Nanobody substitutions against barstar

Target, barstar (barnase inhibitor) from Actinomycetes, possibly a single domain: MPQAEECFALELVERFPPLGKNIDFYYDGPEDFLAHVFFGIEVTREVVAAYVADIGGVSIGGGLDWRGVLGFLNRCLQSGGAAVRTVIGTSFLFQLPTPGHEGYGIVEELDDELARLFESARPNG

Starting nanobody (VHH): DVQLVESGGGLVQAGGSLRLSCAASGFTFSEYSMYWGRQAPGKGREWVSFITILGRYTAYASSVKGRFTISRDNAKNTLYLQMNNLKPEDTALYYCAKGSPNFPLRIESWGQGTQVTVSS

Backbone model:
Amino acid sequence: MPQAEECFALELVERFPPLGKNIDFYYDGPEDFLAHVFFGIEVTREVVAAYVADIGGVSIGGGLDWRGVLGFLNRCLQSGGAAVRTVIGTSFLFQLPTPGHEGYGIVEELDDELARLFESARPNG
Amino acid sequence: DVQLVESGGGLVQAGGSLRLSCAASGFTFSEYSMYWGRQAPGKGREWVSFITILGRYTAYASSVKGRFTISRDNAKNTLYLQMNNLKPEDTALYYCAKGSPNFPLRIESWGQGTQVTVSS
Repeated sequence: MPQAEECFALELVERFPPLGKNIDFYYDGPEDFLAHVFFGIEVTREVVAAYVADIGGVSIGGGLDWRGVLGFLNRCLQSGGAAVRTVIGTSFLFQLPTPGHEGYGIVEELDDELARLFESARPNG
Repeated sequence: DVQLVESGGGLVQAGGSLRLSCAASGFTFSEYSMYWGRQAPGKGREWVSFITILGRYTAYASSVKGRFTISRDNAKNTLYLQMNNLKPEDTALYYCAKGSPNFPLRIESWGQGTQVTVSS
């Protein structure tokens, strides 16, 4: 079934509207949704930025619900197919900050399924 | 317990239009993404269209993009497919399908379908 990753991204942005404002830039033609770029660049960047702002005490209402996004992705791993698991693992989780960089603490906020997949995708942290 | 009942199919000439409906019951319609699929004679099932739980986002198979429009009315528990500029290759049994609240690509139930026949 083509579009598995597109449908997943569309449900994500419907639940978390700030993630949707740039989604059109991730299409390369009418059927070519660049899912791995969207999840690795847009979603990872926005989630980490919201996390950093929140822990730094500078978050003002109306920002991205980063904790909600992590919860949704975790539930999707519990019931999702291979395409969803691959996008979350190889794009979103793989692109999280590396040790010693700003925002790395978000790795400690990953729920059970996300944490297991993160350890598989980045075994050295 | 879950019921999906399609209607609105029929015989139509090429270039014509039809509007399909899918009446949903036995679940909280507004919490589930919904799909239209079809199956032509002698062929496997083909995905046609997808709509998110609030209806803000839709996706289409390339063969129908620009001609078909999926929509939903959560107050009426009804899913729709507006089909314009119909072609003989659109001839198929059309069925709606219920997704999952946490994973829209996981189809949990299908309707029995409504026949669409497009003559040249």

The site was mostly helical, centred on the target stretch from Cys7 to Arg15. In the binder's CDR2, Phe50, Thr52 and Tyr57 lay against target Leu10 and its neighbours, and several hydrogen bonds converged on target Glu14. CDR3 ran along the same stretch and reached target Gly80 and Val84, while the framework met target Met1, Pro30 and Glu31. Numbering is sequential along each chain and follows no antibody scheme. All structures were computed, so every binding effect below is a prediction and none was measured.

Design 1 was F50I/L54K, and its predicted affinity fell sharply from that of the starting baseline. Binder Phe50 had rested on target Cys7, Leu10 and Glu11, while binder Leu54 lay against target Glu14 and hydrogen-bonded to it through the backbone. The variant could not be placed reliably on the target. Loss of the broad aromatic surface was a plausible cause, but the two substitutions were not separated. Neither was kept.

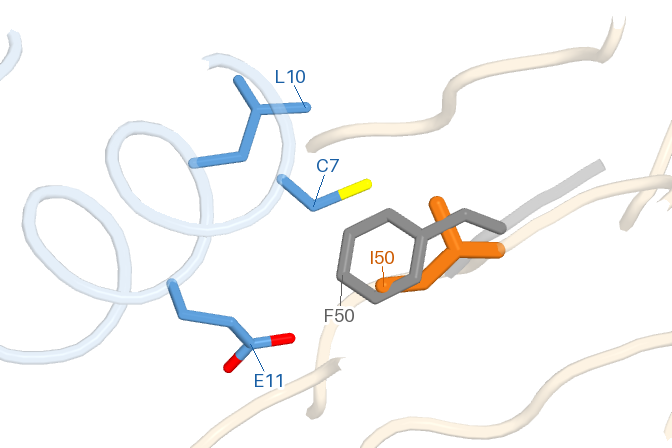
F50I beside target Cys7, Leu10 and Glu11, with the old side chain in gray, the new one in orange and target residues in blue. In every panel, a dashed line is a polar contact in that particular model; a bond that most other predictions lack is treated as absent in the text.

Design 2 was F103Y, and its modelled interface was about as good as the baseline's. In CDR3, Phe103 had packed against target Gly80 and Val84, whereas the tyrosine only grazed target Cys76, Ser79 and Gly80. Loosening this contact had no clear cost, suggesting that the ring's packing contributed little. The starting sequence remained the baseline.

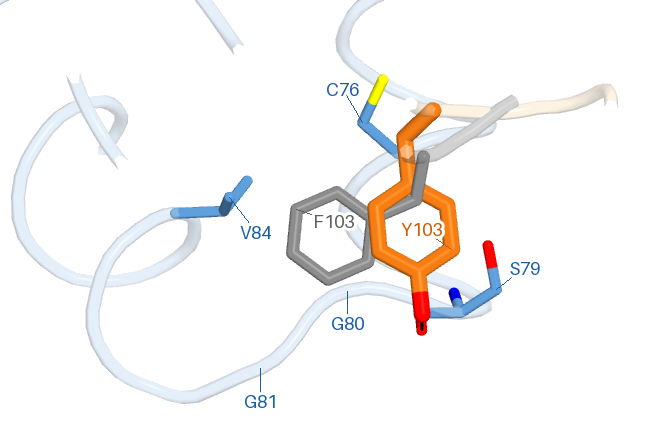
F103Y among target Cys76, Ser79, Gly80 and Val84.

Design 3, I53F/R56G, looked like a far better binder than the baseline in the prediction. Binder Ile53 had offered only a backbone hydrogen bond to target Glu14. Phe53 kept it and added packing against target Glu11, Glu14 and Arg15, whose long side chains have carbon stems on which a ring can rest. Binder Gly56 retained its backbone bond to Glu14 but lacked the arginine's additional bond to that residue's main chain. Elsewhere, binder Ser33 gained a hydrogen bond to target Glu11, and binder Thr52 lost its packing there. The added surface, the flexibility of glycine, or both could have helped. This became the baseline.

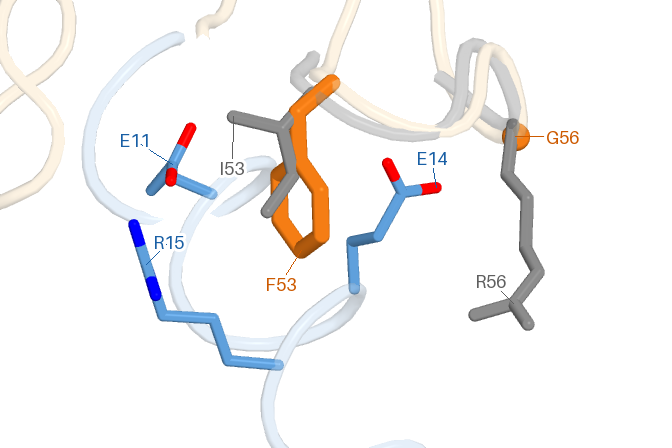
I53F/R56G with target Glu11, Glu14 and Arg15.

For design 4, F103S/L105G, the predicted affinity improved. Binder Phe103, which by then touched target Phe8, Gly80 and Val84, gave way to a serine that hydrogen-bonded to the backbone of target Ser79. Binder Gly105 kept only a trace of the leucine's contact with target Ala4 and Cys7. Binder Asn102 gained a backbone bond to Ser79, and binder Pro104 settled against Phe8, while packing on target Glu11 passed from binder Phe53 back to Thr52. Smaller side chains may have let CDR3 seat more closely. Both substitutions were carried forward.

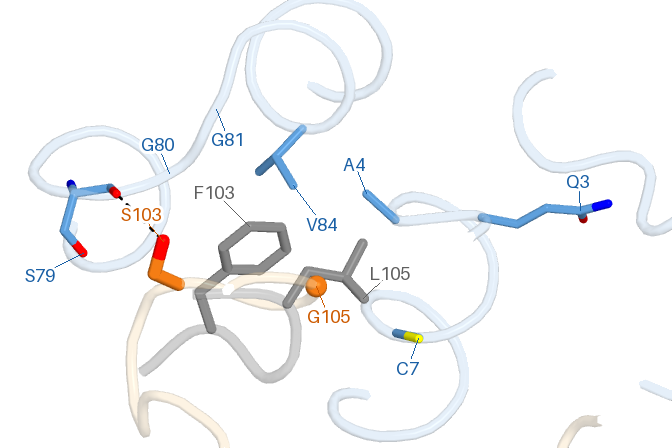
F103S/L105G near target Ala4, Cys7, Ser79, Gly80 and Val84.

Design 5 was L54K/G56T, and its computed interface was roughly equal to the baseline's. Binder Lys54 made the same packing and backbone bond with target Glu14 as leucine had, with no salt bridge despite the opposite charges. Binder Thr56 replaced the glycine's backbone bond to Glu14 with a side-chain one. Binder Lys65 gained packing on target Pro30, and binder Thr52 lost it on target Glu11. The baseline was unchanged.

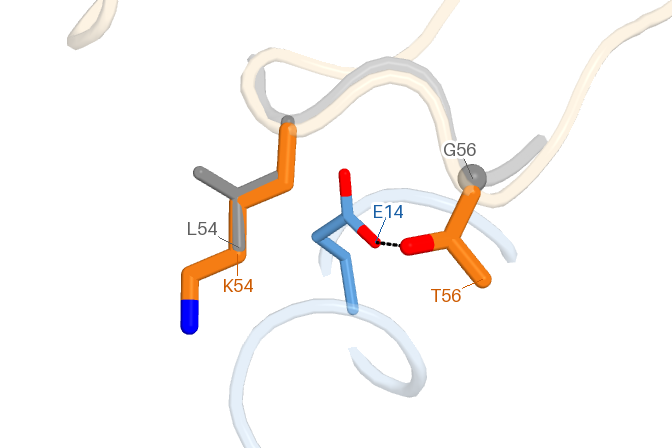
L54K/G56T around target Glu14.

Design 6, L54K/Y57F, was predicted to be a worse binder than the baseline. Binder Lys54 again preserved the contacts with target Glu14, and binder Phe57 covered target Leu10, Val13 and Glu14 as tyrosine had, so the contacts did not explain the decline. Since L54K had been tolerated in design 5, the missing tyrosine hydroxyl was the likelier cause, though it was not tested alone. The pair was dropped.

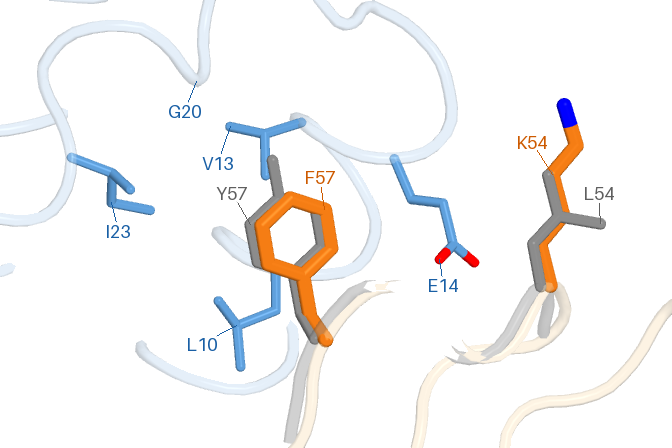
L54K/Y57F with target Leu10, Val13, Glu14, Gly20 and Ile23.

For design 7, S33E/N102Y, the expected affinity declined. In CDR1, Ser33 had hydrogen-bonded to target Glu11, and the new glutamate pressed a second negative charge against it. Binder Tyr102 kept the backbone bond to target Ser79, added packing on target Phe72, Arg75 and Cys76, and hydrogen-bonded to Arg75, although binder Pro104 lost contact with Cys76. Charge repulsion may have outweighed the gains, or the large ring may have unsettled CDR3. Neither substitution was retained.

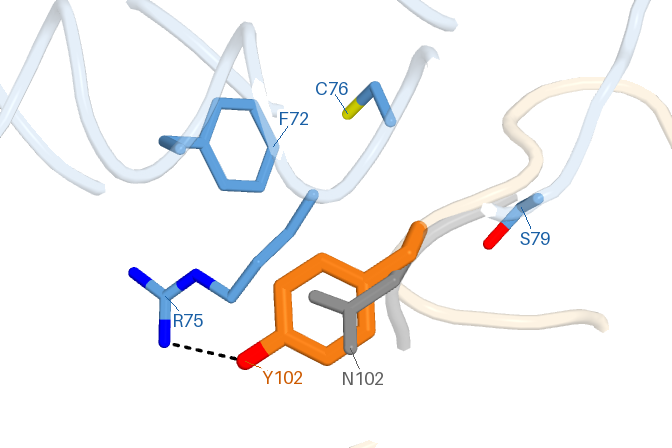
N102Y beside target Phe72, Arg75, Cys76 and Ser79.

Design 8 was G55I, and its interface was predicted to be far worse than the baseline's. Binder Gly55 had supplied one of the backbone hydrogen bonds to target Glu14. With isoleucine, no dependable bound arrangement emerged. A branched side chain probably fitted poorly in this turn, since glycine can adopt backbone angles that strain other residues. Glycine stayed.

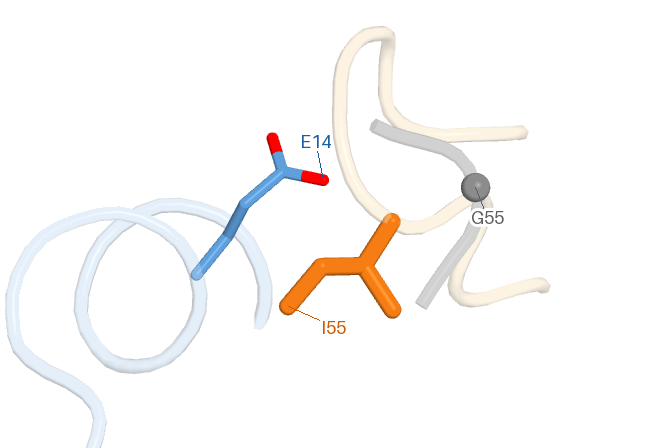
G55I next to target Glu14.

Design 9, P101F, looked neither better nor worse than the baseline when modelled. The backbone of binder Pro101 had hydrogen-bonded to target Arg15, which the phenylalanine merely brushed. That bond appeared dispensable, and the ring found no substantial surface to cover. The baseline kept its proline.

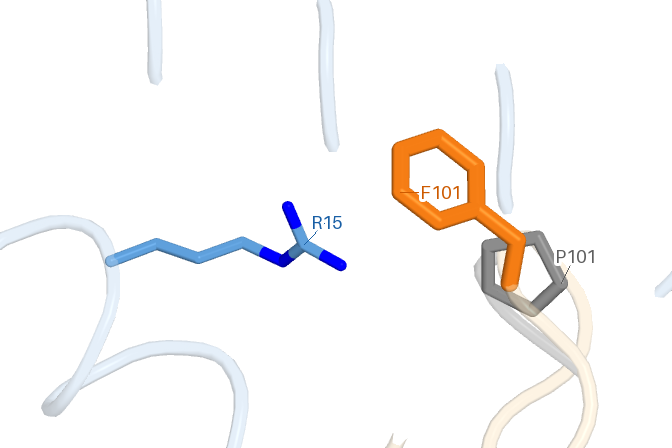
P101F next to target Arg15.

For design 10, G55N/N102H, the computed affinity dropped steeply. Binder Asn55 kept the backbone bond to target Glu14 and added packing and a side-chain bond, but neighbouring Gly56 lost its own bond to that glutamate. Binder His102 exchanged the backbone bond to target Ser79 for packing on target Phe72, Arg75 and Cys76. Binder Pro104 again left Cys76, and binder Thr52 left target Glu11. The new contacts may have come at the expense of either loop's shape. The pair was set aside.

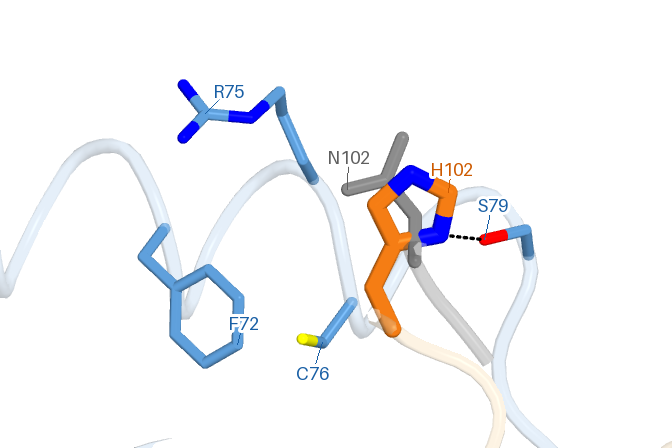
N102H among target Phe72, Arg75, Cys76 and Ser79.

Design 11 was S33R, and its predicted interface was far poorer than the baseline's. Binder Ser33 had hydrogen-bonded to target Glu11, and although arginine offered a complementary charge, the model gave no trustworthy placement for the variant. Together with design 7, this suggested that the position had little room for a long side chain of either charge. Serine was retained.

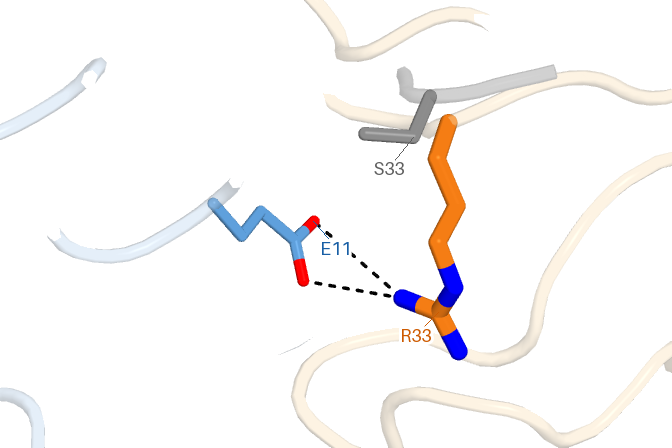
S33R beside target Glu11.

Design 12, S100A, looked like a better binder than the baseline in the model. In CDR3, Ser100 had only skimmed target Glu11, and alanine made no consistent target contact. Binder Asn102 also lost its backbone bond to target Ser79, so the contacts did not account for the gain. An effect on loop shape was possible, as was relief from burying a poorly paired hydroxyl. This became the baseline.

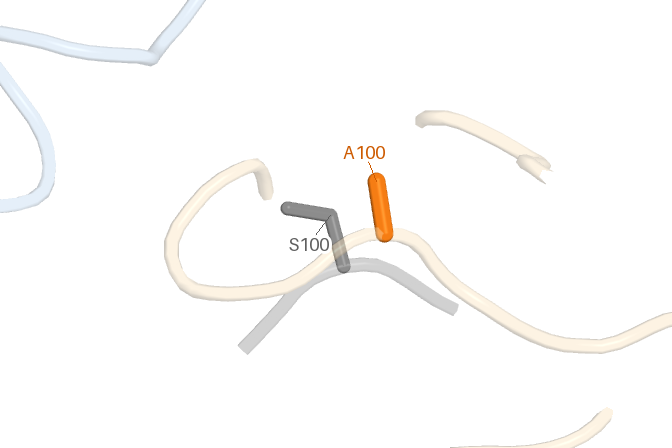
S100A, with no target residue near enough to be drawn.

For design 13, T58I/S103N, the predicted affinity decreased. Binder position 58 made only marginal contact with target Leu10 as either residue. Binder Asn103 preserved the serine's packing and hydrogen bond at target Ser79 and extended to target Gly80. Binder Asn102 regained its bond to Ser79, but binder Gly55 lost its bond to target Glu14. That loss may have mattered, though it could not be assigned to either substitution. Both were dropped.

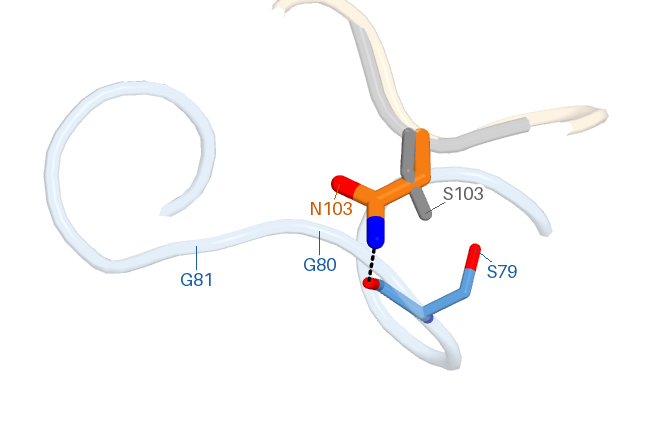
S103N near target Ser79, Gly80 and Gly81.

Design 14 was Y57R/G105F, and its modelled interface was much worse than the baseline's. Binder Arg57 still lay on target Leu10 and Val13 but lacked the tyrosine's packing on target Glu14. Binder Phe105 reached target Ala4, Phe8, Gly80 and Val84, well beyond the glycine's faint contacts, while binder Pro104 shifted off target Cys7 and Phe8 onto Glu11. Losing the ring in CDR2 and displacing the proline in CDR3 were both plausible costs. The baseline stood.

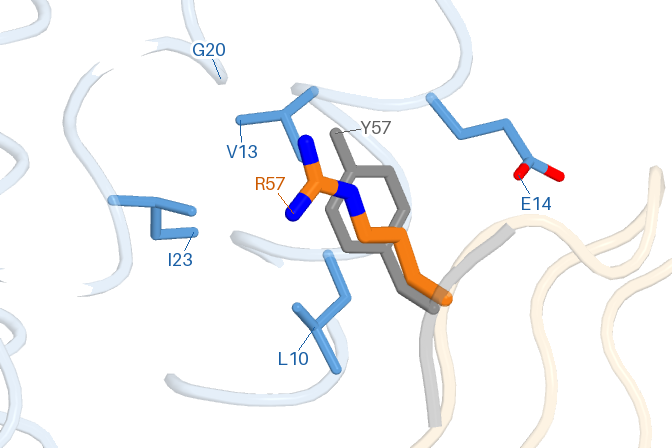
Y57R with target Leu10, Val13, Glu14, Gly20 and Ile23.

Design 15, Y57L/N102D, was expected to be a weaker binder than the baseline. Binder Leu57 touched target Leu10, Val13 and Glu14, as tyrosine had. Binder Asp102 kept the asparagine's packing on target Arg75, adding a salt bridge to it and a backbone bond to target Ser79. Binder Gly55, however, lost its bond to Glu14. A looser fit in CDR2 may have outweighed the salt bridge, whose own value was not isolated. Neither substitution was kept.

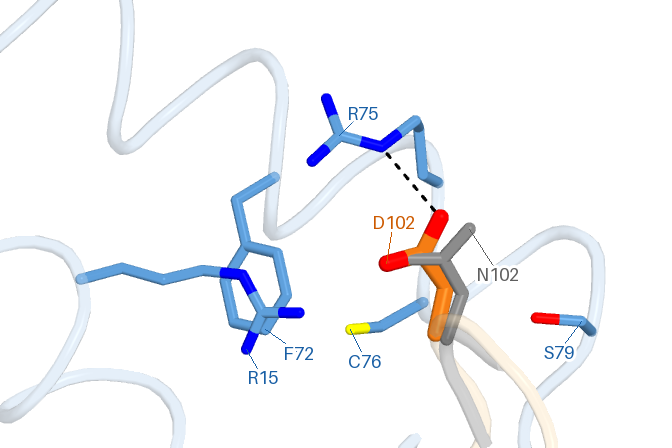
N102D among target Arg15, Phe72, Arg75, Cys76 and Ser79.

The best overall was design 12, which carried I53F/R56G/S100A/F103S/L105G and was predicted to bind far better than the start, with a confidently modelled interface.

Final sequence: DVQLVESGGGLVQAGGSLRLSCAASGFTFSEYSMYWGRQAPGKGREWVSFITFLGGYTAYASSVKGRFTISRDNAKNTLYLQMNNLKPEDTALYYCAKGAPNSPGRIESWGQGTQVTVSS

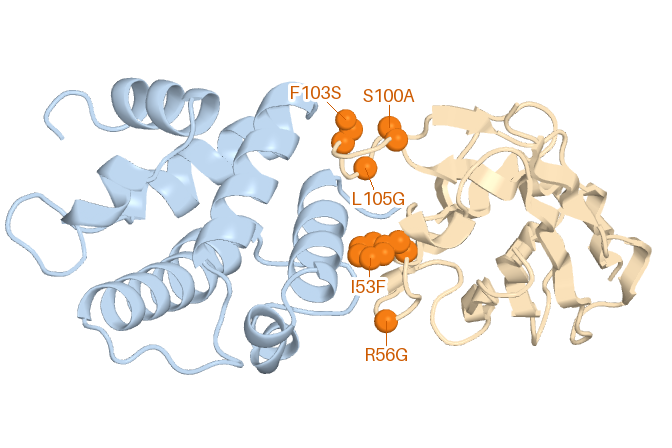
The final complex, with the target in pale blue, the binder in pale orange and side chains that differ from the start as orange spheres.

The predictions favored a binder that surrounded target Glu14 with hydrogen bonds, from the Thr52 side chain and the backbone of CDR2 positions 53 to 56. Glycine was preferred at binder position 55, while lysine at 54 and threonine at 56 were tolerated together. Aromatic binder residues flanked this turn: Phe50 on target Cys7 and Leu10, Phe53 on target Glu14 and Arg15, and Tyr57 on target Leu10, Val13 and Glu14. Every design replacing Phe50 or Tyr57 fared worse, though each carried a second substitution. A small, polar Ser33 in the binder suited target Glu11, and framework Trp47, Ser62 and Lys65 met the target's N-terminus and its loop at Pro30 and Glu31.

In CDR3, the predictions favored small residues, with alanine at 100 and the pairing of Ser103 and Gly105, leaving binder Pro104 against target Cys7, Phe8, Cys76 and Val84. They argued against long charged side chains at binder position 33, against replacing Gly55, and against designs that gained contacts while moving Pro104 or giving up a backbone bond from binder Gly55 to target Glu14.